The target was pyruvate kinase from Kurthia, possibly a single domain of it.

Target sequence: MKAIVDRFELCLVVIELEDGTTQDIPRSQCPDEIEVGQAIDIAEDGTITIDEARTQTLQEEIDELADDLFEE

Starting nanobody, numbered sequentially along the chain: QVQLVESVGGLVQPGDSLRLSCAASGPGFDRSLMAWFRQVPGKEREFVSHITLYGRTKYADSVEGRFTISRDSAKRTVYLQMNTLAPEDTAAYYCAAYELERRGGILGVASISWGQGTLVTVSS

Folding the sequences together gives this model.
């Protein structure tokens, strides 16, 4: 299952799924290095891993938006 | 929305350094692009620097190599380290937060918040 880290709330990580819906995950179930904007995979056994390739793609999307916003 | 308060600026000499801070309160800091702008009276506000939520930085040509933007998520604060200041750097400096949102997979800006501005004067 694929998701993007949307924000942190208290001891929860709020994630956005591909269909645009959100779920809450205990922060203790996430890798220590988890950050907002990272792409993650959730395995069938519940294991959460950071998808570095998709995270890179999302960061490039953010970079393009920032370049457009601050271009002039 | 995030609320922004800039540190007190100052009067400095050419060649001096000054560090500005911008403290954020309220929700949205973690999902915001943070930026500094400056405005000389009678001119339009101009871009100085931005930093993404994952730490990528960009600078206006006029300040690159002299200014450094950084953010501290634990303190919810953005900094602008200004080195080798010159009289042309005299301006009101403004912190801005561009809160991002994703709707249906499309990334955009949900809101823009501005600080009240702080004056930096570099004597000539």
């Amino acid at each position: 299952m694929k998701a993007i880290v949307d924000r942190f709330e208290l001891c929860l990580v709020v994630i956005e799924l591909e269909d645009g819906t959100t779920q809450d995950i205990p922060r203790s179930q996430c890798p220590d290095e988890i950050e907002v904007g990272q792409a993650i995979d959730i395995a069938e056994d519940g294991t959460i891993t950071i998808d570095e390739a998709r995270t890179q793609t999302l960061q490039e999307e953010i970079d393009e938006l920032a370049d457009d916003l601050f271009e002039e | 929305q995030v609320q922004l308060v800039e540190s007190v600026g100052g009067l400095v000499q050419p060649g001096d350094s000054l560090r500005l801070s911008c403290a954020a309160s309220g929700p949205g800091f973690d999902r915001s692009l943070m930026a500094w702008f400056r405005q000389v009276p009678g001119k339009e506000r101009e871009f100085v620097s931005h930093i993404t939520l994952y730490g990528r930085t960009k600078y206006a040509d006029s300040v690159e190599g002299r200014f450094t933007i950084s953010r501290d998520s634990a303190k919810r604060t953005v900094y602008l380290q200004m080195n080798t200041l010159a009289p042309e750097d005299t301006a009101a400096y403004y912190c801005a937060a561009y809160e991002l949102e994703r709707r249906g997979g499309i990334l955009g800006v949900a809101s823009i918040s501005w600080g009240q501005g702080t004056l930096v004067t570099v004597s000539s």

All structures and outcomes were computed by prediction, and none was measured in an experiment.

## Trial 1

The binder mutations L53Y/Y54R/L100A/L107A were predicted to destabilize the complex severely. All four original side chains had touched target I62, and Y54 had also hydrogen-bonded to target D63 and the Q59 backbone. The variant could not be placed reliably, perhaps because so much nonpolar cover around I62 changed at once.

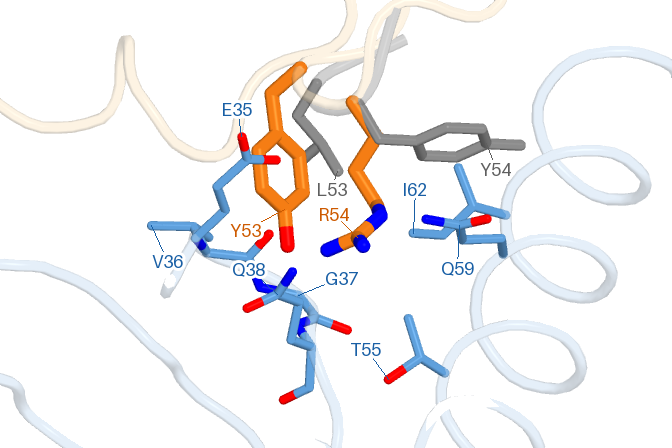
Y54->R and L53->Y laid onto the earlier pose near target V36, Q59 and I62, with old side chains gray, new ones orange and target residues blue. Each close-up shows one of several predicted models, with close polar atoms joined by dashes; the text goes by what most predictions agree on, which may be fewer bonds.

## Trial 2

With Y54->I/Y98->W/R102->T, the modelled interface deteriorated sharply. The mutations removed the hydrogen-bonding ring at CDR2 position 54, enlarged the CDR3 ring against target L69 and F70, and eliminated a salt bridge to target E61. No dependable pose emerged to separate these effects.

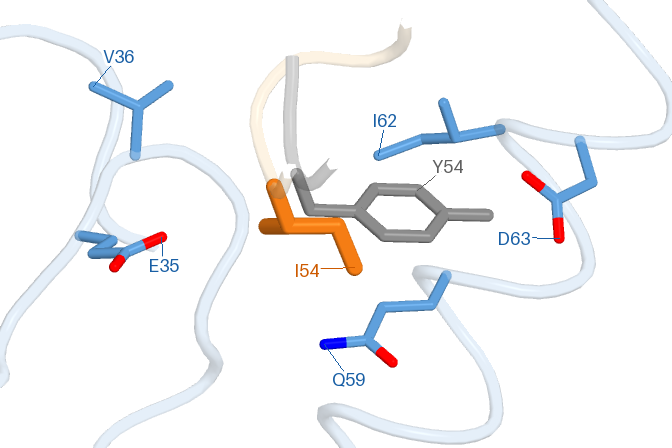
Y54->I near target Q59, I62 and D63.

## Trial 3

P27->Q was predicted to be tolerated. Neither residue at this CDR1 position made lasting contact with the target, and the baseline kept proline.

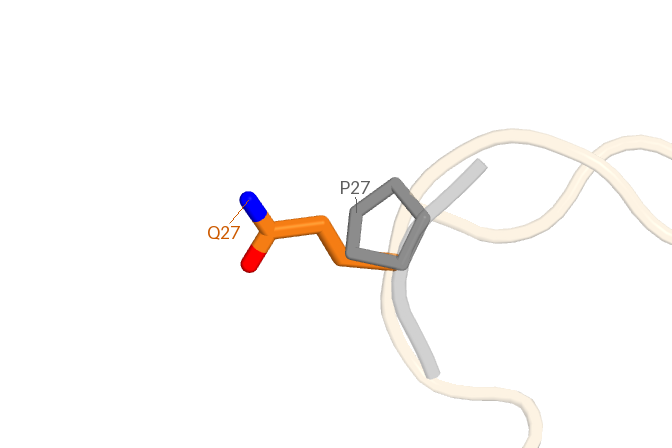
P27->Q, with no target residue close enough to draw.

## Trial 4

A35->I/H50->M/T52->N left the modelled interface about as good as before and was not retained. Binder I35 and M50 still met target F70, but position 50 lost target A66. N52 exchanged packing against target I62 for a hydrogen bond to D63, and binder V109 lost target L69. The polar gain may have offset the lost packing.

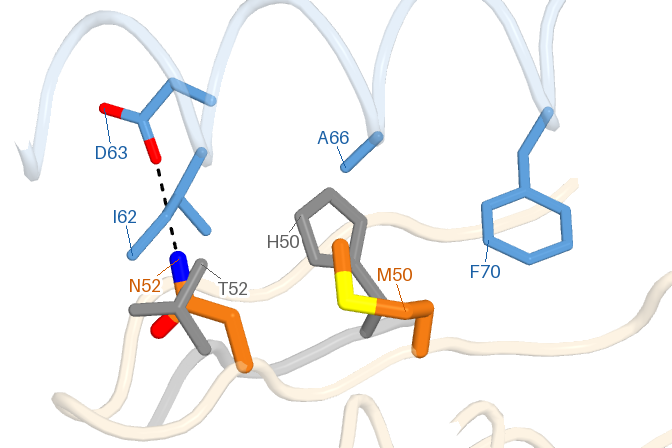
H50->M and T52->N near target I62, D63, A66 and F70.

## Trial 5

G105->Y was expected neither to help nor to hurt. The CDR3 glycine had no persistent target contact, and the tyrosine only grazed target E18, R54 and E61, apparently burying too little to matter.

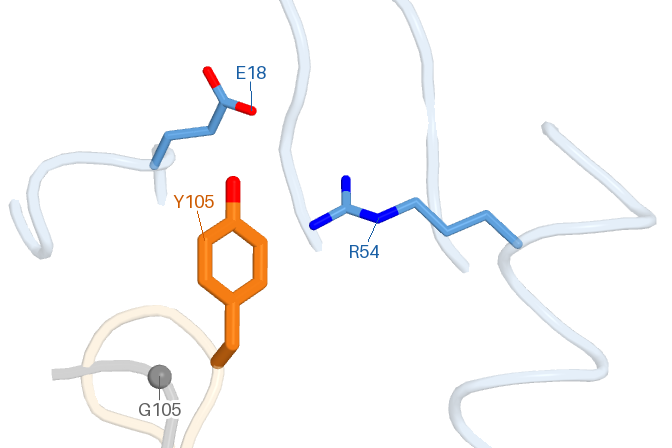
G105->Y near target E18 and R54.

## Trial 6

The Y98->Q variant was predicted to bind more weakly, and its pose was uncertain. The tyrosine had rested against target L69 and F70, a hydrophobic patch that probably compensated poorly for stripping water from a polar amide.

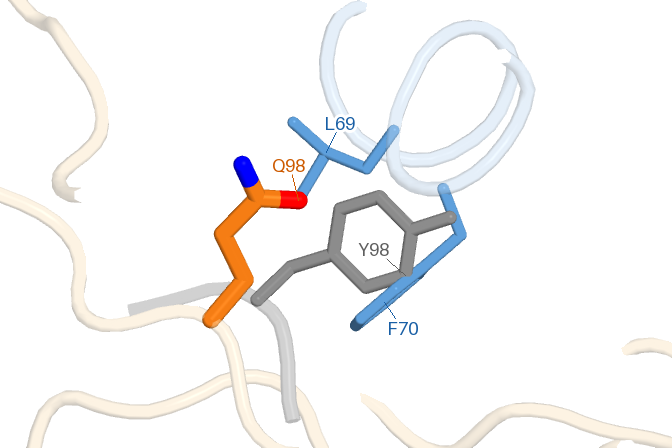
Y98->Q beside target L69 and F70.

## Trial 7

Y98->F made little difference to predicted binding. Phenylalanine kept the contact with target F70 but lost L69, suggesting that the tyrosine hydroxyl was dispensable.

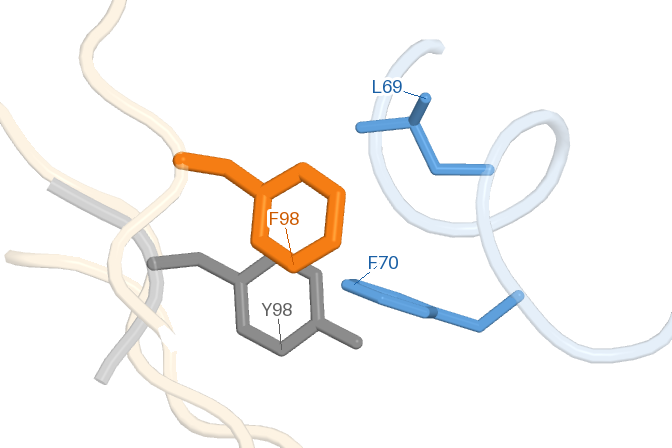
Y98->F beside target L69 and F70.

## Trial 8

Y98->A was predicted to be tolerated. Alanine also reached F70 but not L69 on the target, while binder L33 gained target F70 and binder V109 gained target L65, possibly compensating. Glutamine's penalty therefore seemed to reflect its polarity more than the missing ring. The baseline kept Y98.

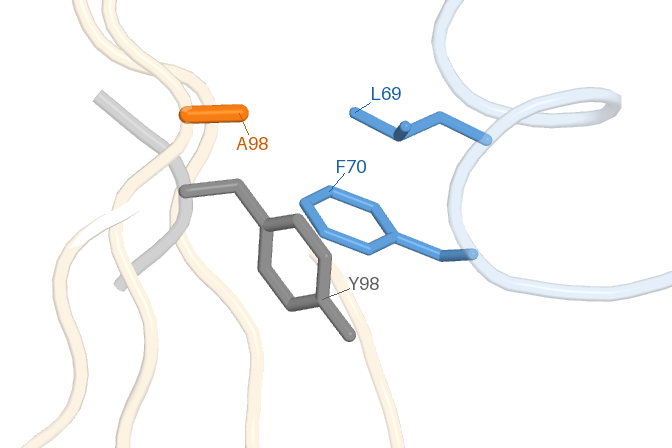
Y98->A beside target L69 and F70.

## Trial 9

L33->A/A35->L/G108->D was predicted to be highly damaging. The mutations shrank the CDR1 side chain against target A66, enlarged the one against F70, and put a charge in CDR3 near target L65. Any of these might have disturbed the nonpolar helix face, but no reliable pose was available to show which.

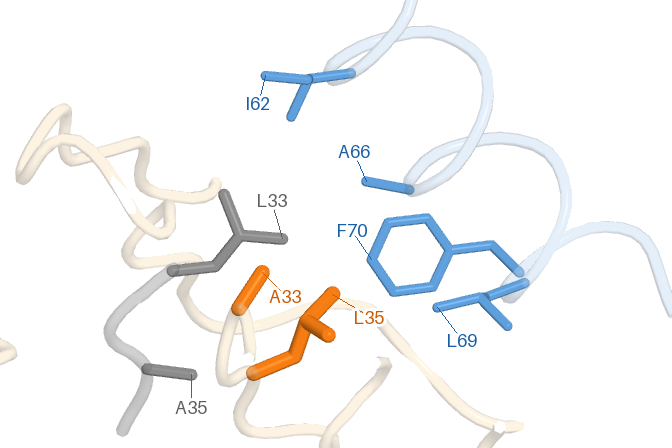
A35->L and L33->A near target I62, A66, L69 and F70.

## Trial 10

Y54->T was expected to hurt, and it left the binder's placement in doubt. Threonine retained a hydroxyl but was probably too short to cover target Q59 and I62 while hydrogen-bonding to D63, as tyrosine had.

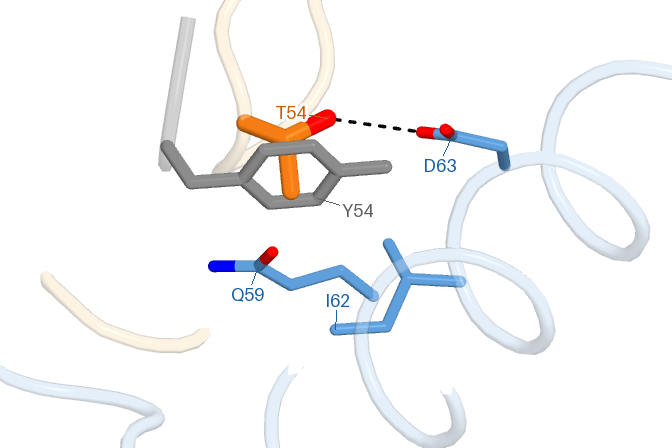
Y54->T near target Q59, I62 and D63.

## Trial 11

R102->L/L107->F/G108->L was predicted to stabilize the complex and became the baseline. Position 102 gave up its salt bridge to target E61 and lay against the strand residues I4, D6 and E16. F107 kept target I62 but traded E61 and L65 for I4 and G37, whereas L108 made no lasting contact.

The backbones of binder G104 and G105 formed hydrogen bonds to target E16, and binder R31 settled against target R7. CDR3 thus spanned helix and strands, which plausibly outweighed the lost salt bridges, including one from binder R56 to target D67.

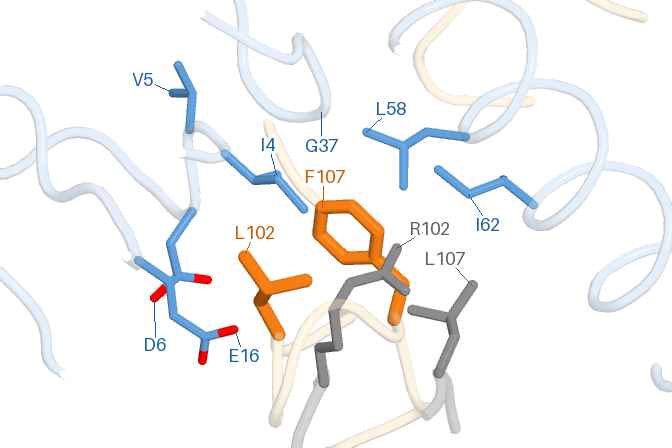
L107->F and R102->L among target I4, D6, E16, G37 and I62.

## Trial 12

D30->R/R103->V/G105->T was expected to hurt considerably. Binder R30 formed a salt bridge with target D6 but approached the like charge of R7, and V103 lost a marginal contact with target E16. Position 105 lost its backbone hydrogen bond to E16, and binder L102 left D6. Disruption of the CDR3 fit may have outweighed the new salt bridges, including one from binder R31 to E16.

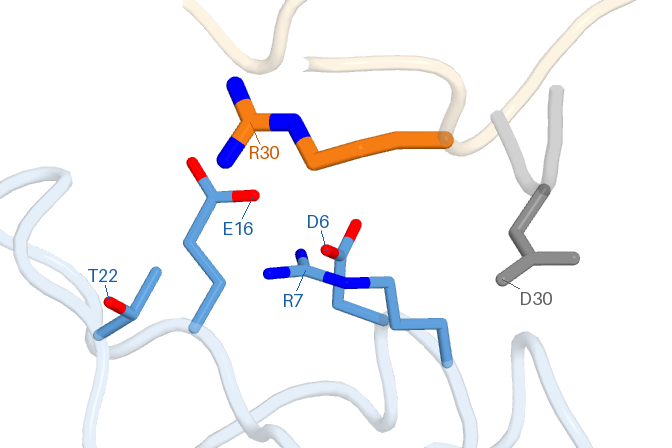
D30->R near target D6, R7 and E16, with the old binder laid onto the new pose.

## Trial 13

Reverting L108->G had no appreciable predicted effect. Glycine brushed target L65, and binder R56 recovered its salt bridge to target D67. The gain in trial 11 therefore probably came from L102, F107 or both, although L108 stayed in the baseline.

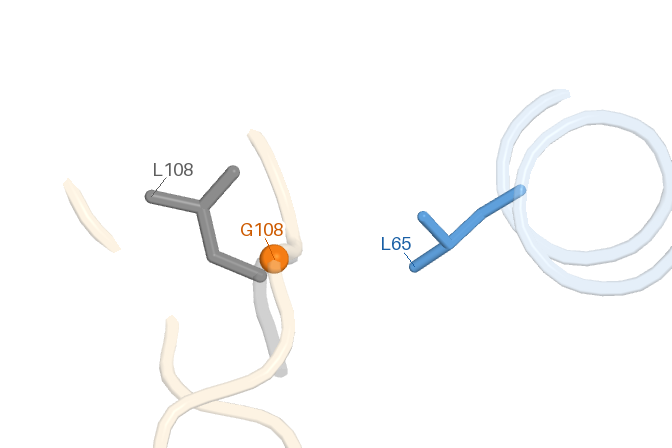
L108->G near target L65.

## Trial 14

The modelled interface improved with Y54->H, which was carried forward. In the baseline, the tyrosine had come to hydrogen-bond with the target G37 backbone. Histidine kept the packing against target Q59 and I62 and bonded to D63 instead, while binder R56 gained the D63 backbone and a salt bridge to D67. The smaller polar ring appeared to seat CDR2 better on the acidic helix.

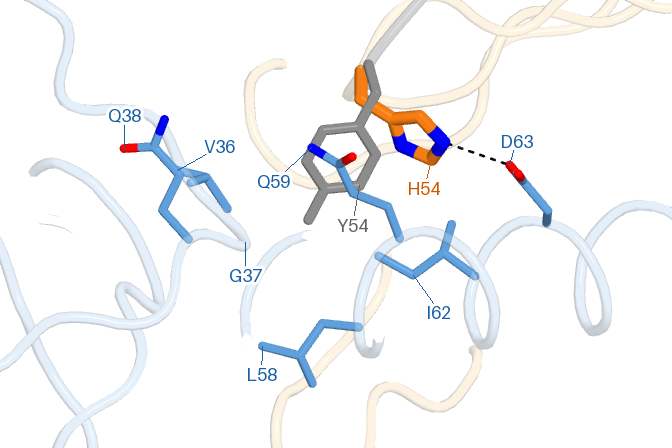
Y54->H near target G37, Q59, I62 and D63.

## Trial 15

P27->Q/L33->I/T57->S/Y98->W was predicted to be advantageous and became the baseline. Binder Q27 and S57 stayed clear of the target. I33 added target F70 to its A66 contact, and W98 covered L69 and F70 with a larger ring. Binder L53 and L100 also gained target I62 and L65, respectively. Fuller hydrophobic packing was a likely explanation, though no single mutation could be credited.

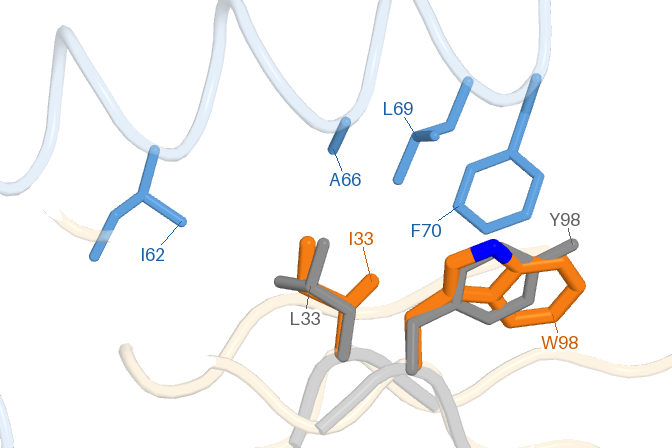
L33->I and Y98->W near target I62, A66, L69 and F70.

## Trial 16

The T52->V/L53->F/L100->W/R103->Q variant was predicted to bind far more weakly. V52 and Q103 kept their predecessors' contacts. F53 and W100 both held target I62 and extended to V36, with F53 also reaching G37 and W100 losing L65. Binder F107 lost target I4 and G37, and binder L102 lost D6, suggesting that the added bulk displaced CDR3 from the strands.

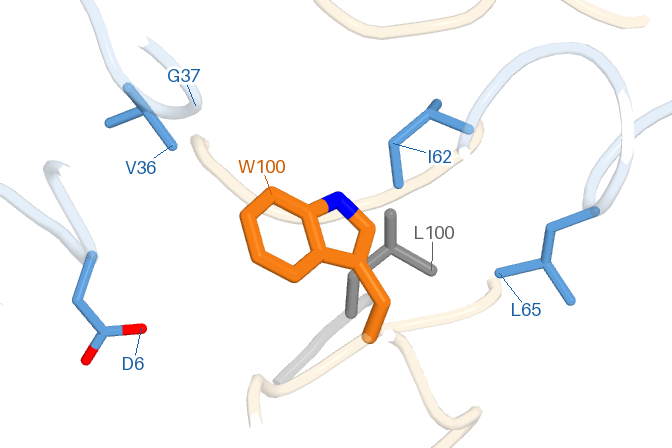
L100->W near target V36, G37, I62 and L65.

## Trial 17

I33->L/H54->Y/W98->Y/F107->L, which restored four starting residues, was predicted to destabilize the complex greatly. Y54 and Y98 kept comparable contacts, but L33 lost target F70, and L107 exchanged target I4 and G37 for L65. Binder R31 and L102 both lost target D6, and binder L100 lost L65. A looser hold on the strands probably contributed.

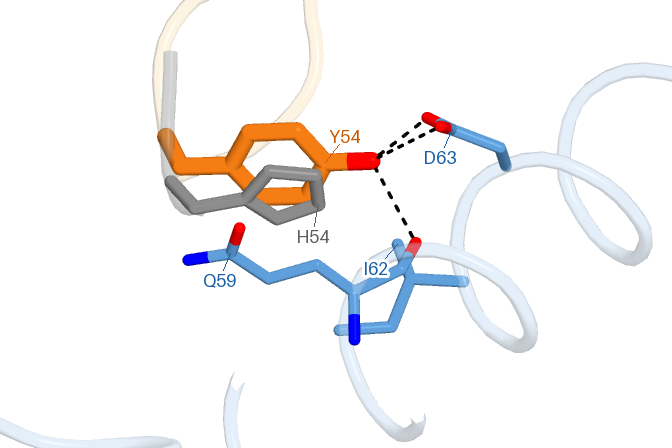
H54->Y near target Q59, I62 and D63.

## Trial 18

Q27->L/A35->D/L53->T/L100->I was predicted to be strongly damaging. L27 remained out of contact, T53 only skimmed target I62, and I100 lost target L65. D35 placed a carboxylate near target F70, which it hardly reached, and binder I33 and W98 both lost that ring. Charge in this hydrophobic cluster was a plausible cause, but it was not tested alone.

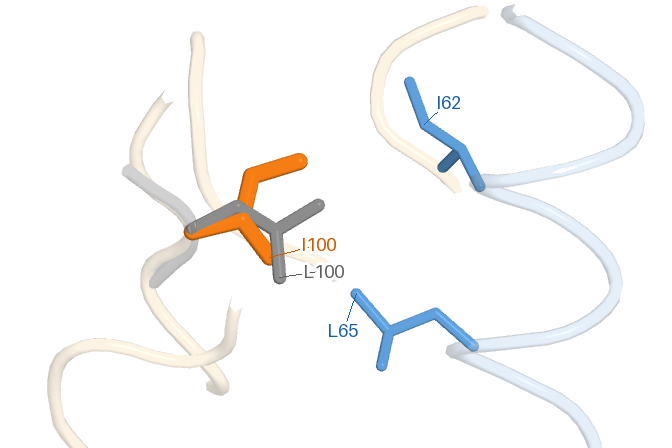
L100->I near target I62 and L65.

## Final design

The best design came from trial 15 and carried P27->Q/L33->I/Y54->H/T57->S/Y98->W/R102->L/L107->F/G108->L. It was predicted to bind far more tightly than the starting nanobody, with a confidently modelled interface.

Final sequence: QVQLVESVGGLVQPGDSLRLSCAASGQGFDRSIMAWFRQVPGKEREFVSHITLHGRSKYADSVEGRFTISRDSAKRTVYLQMNTLAPEDTAAYYCAAWELELRGGIFLVASISWGQGTLVTVSS

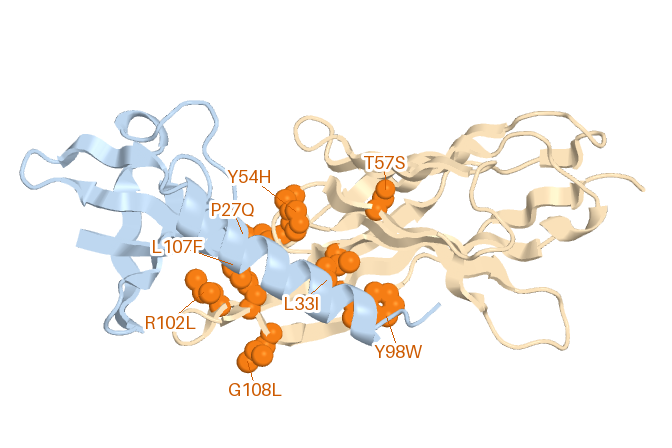
The final complex, with the target pale blue, the binder pale orange and side chains that differ from the start as orange spheres.

## What the predictions favored

The predictions favored close, mostly nonpolar coverage of target I62, L65, A66, L69 and F70. Binder I33, A35, H50, W98 and the framework residues F37 and F47 surrounded F70. Binder T52, L53, L100 and F107 covered I62, and V109 met L65 and L69. The helix's acidic edge suited hydrogen-bond donors and positive charges, with binder H54 at target D63, and binder R56 and K58 at D67.

The better designs also reached the target's strands. Hydrophobic L102 and F107 in CDR3 met target I4, the backbones of binder G104 and G105 bonded to E16, and binder R31 paired with D6.

The predictions disfavored glutamine at binder position 98 and threonine at 54. With less certainty, because the mutations came in groups, they argued against acidic residues at 35 or 108, bulky rings at both 53 and 100, a smaller side chain at 107, and replacing G105 once it had engaged target E16.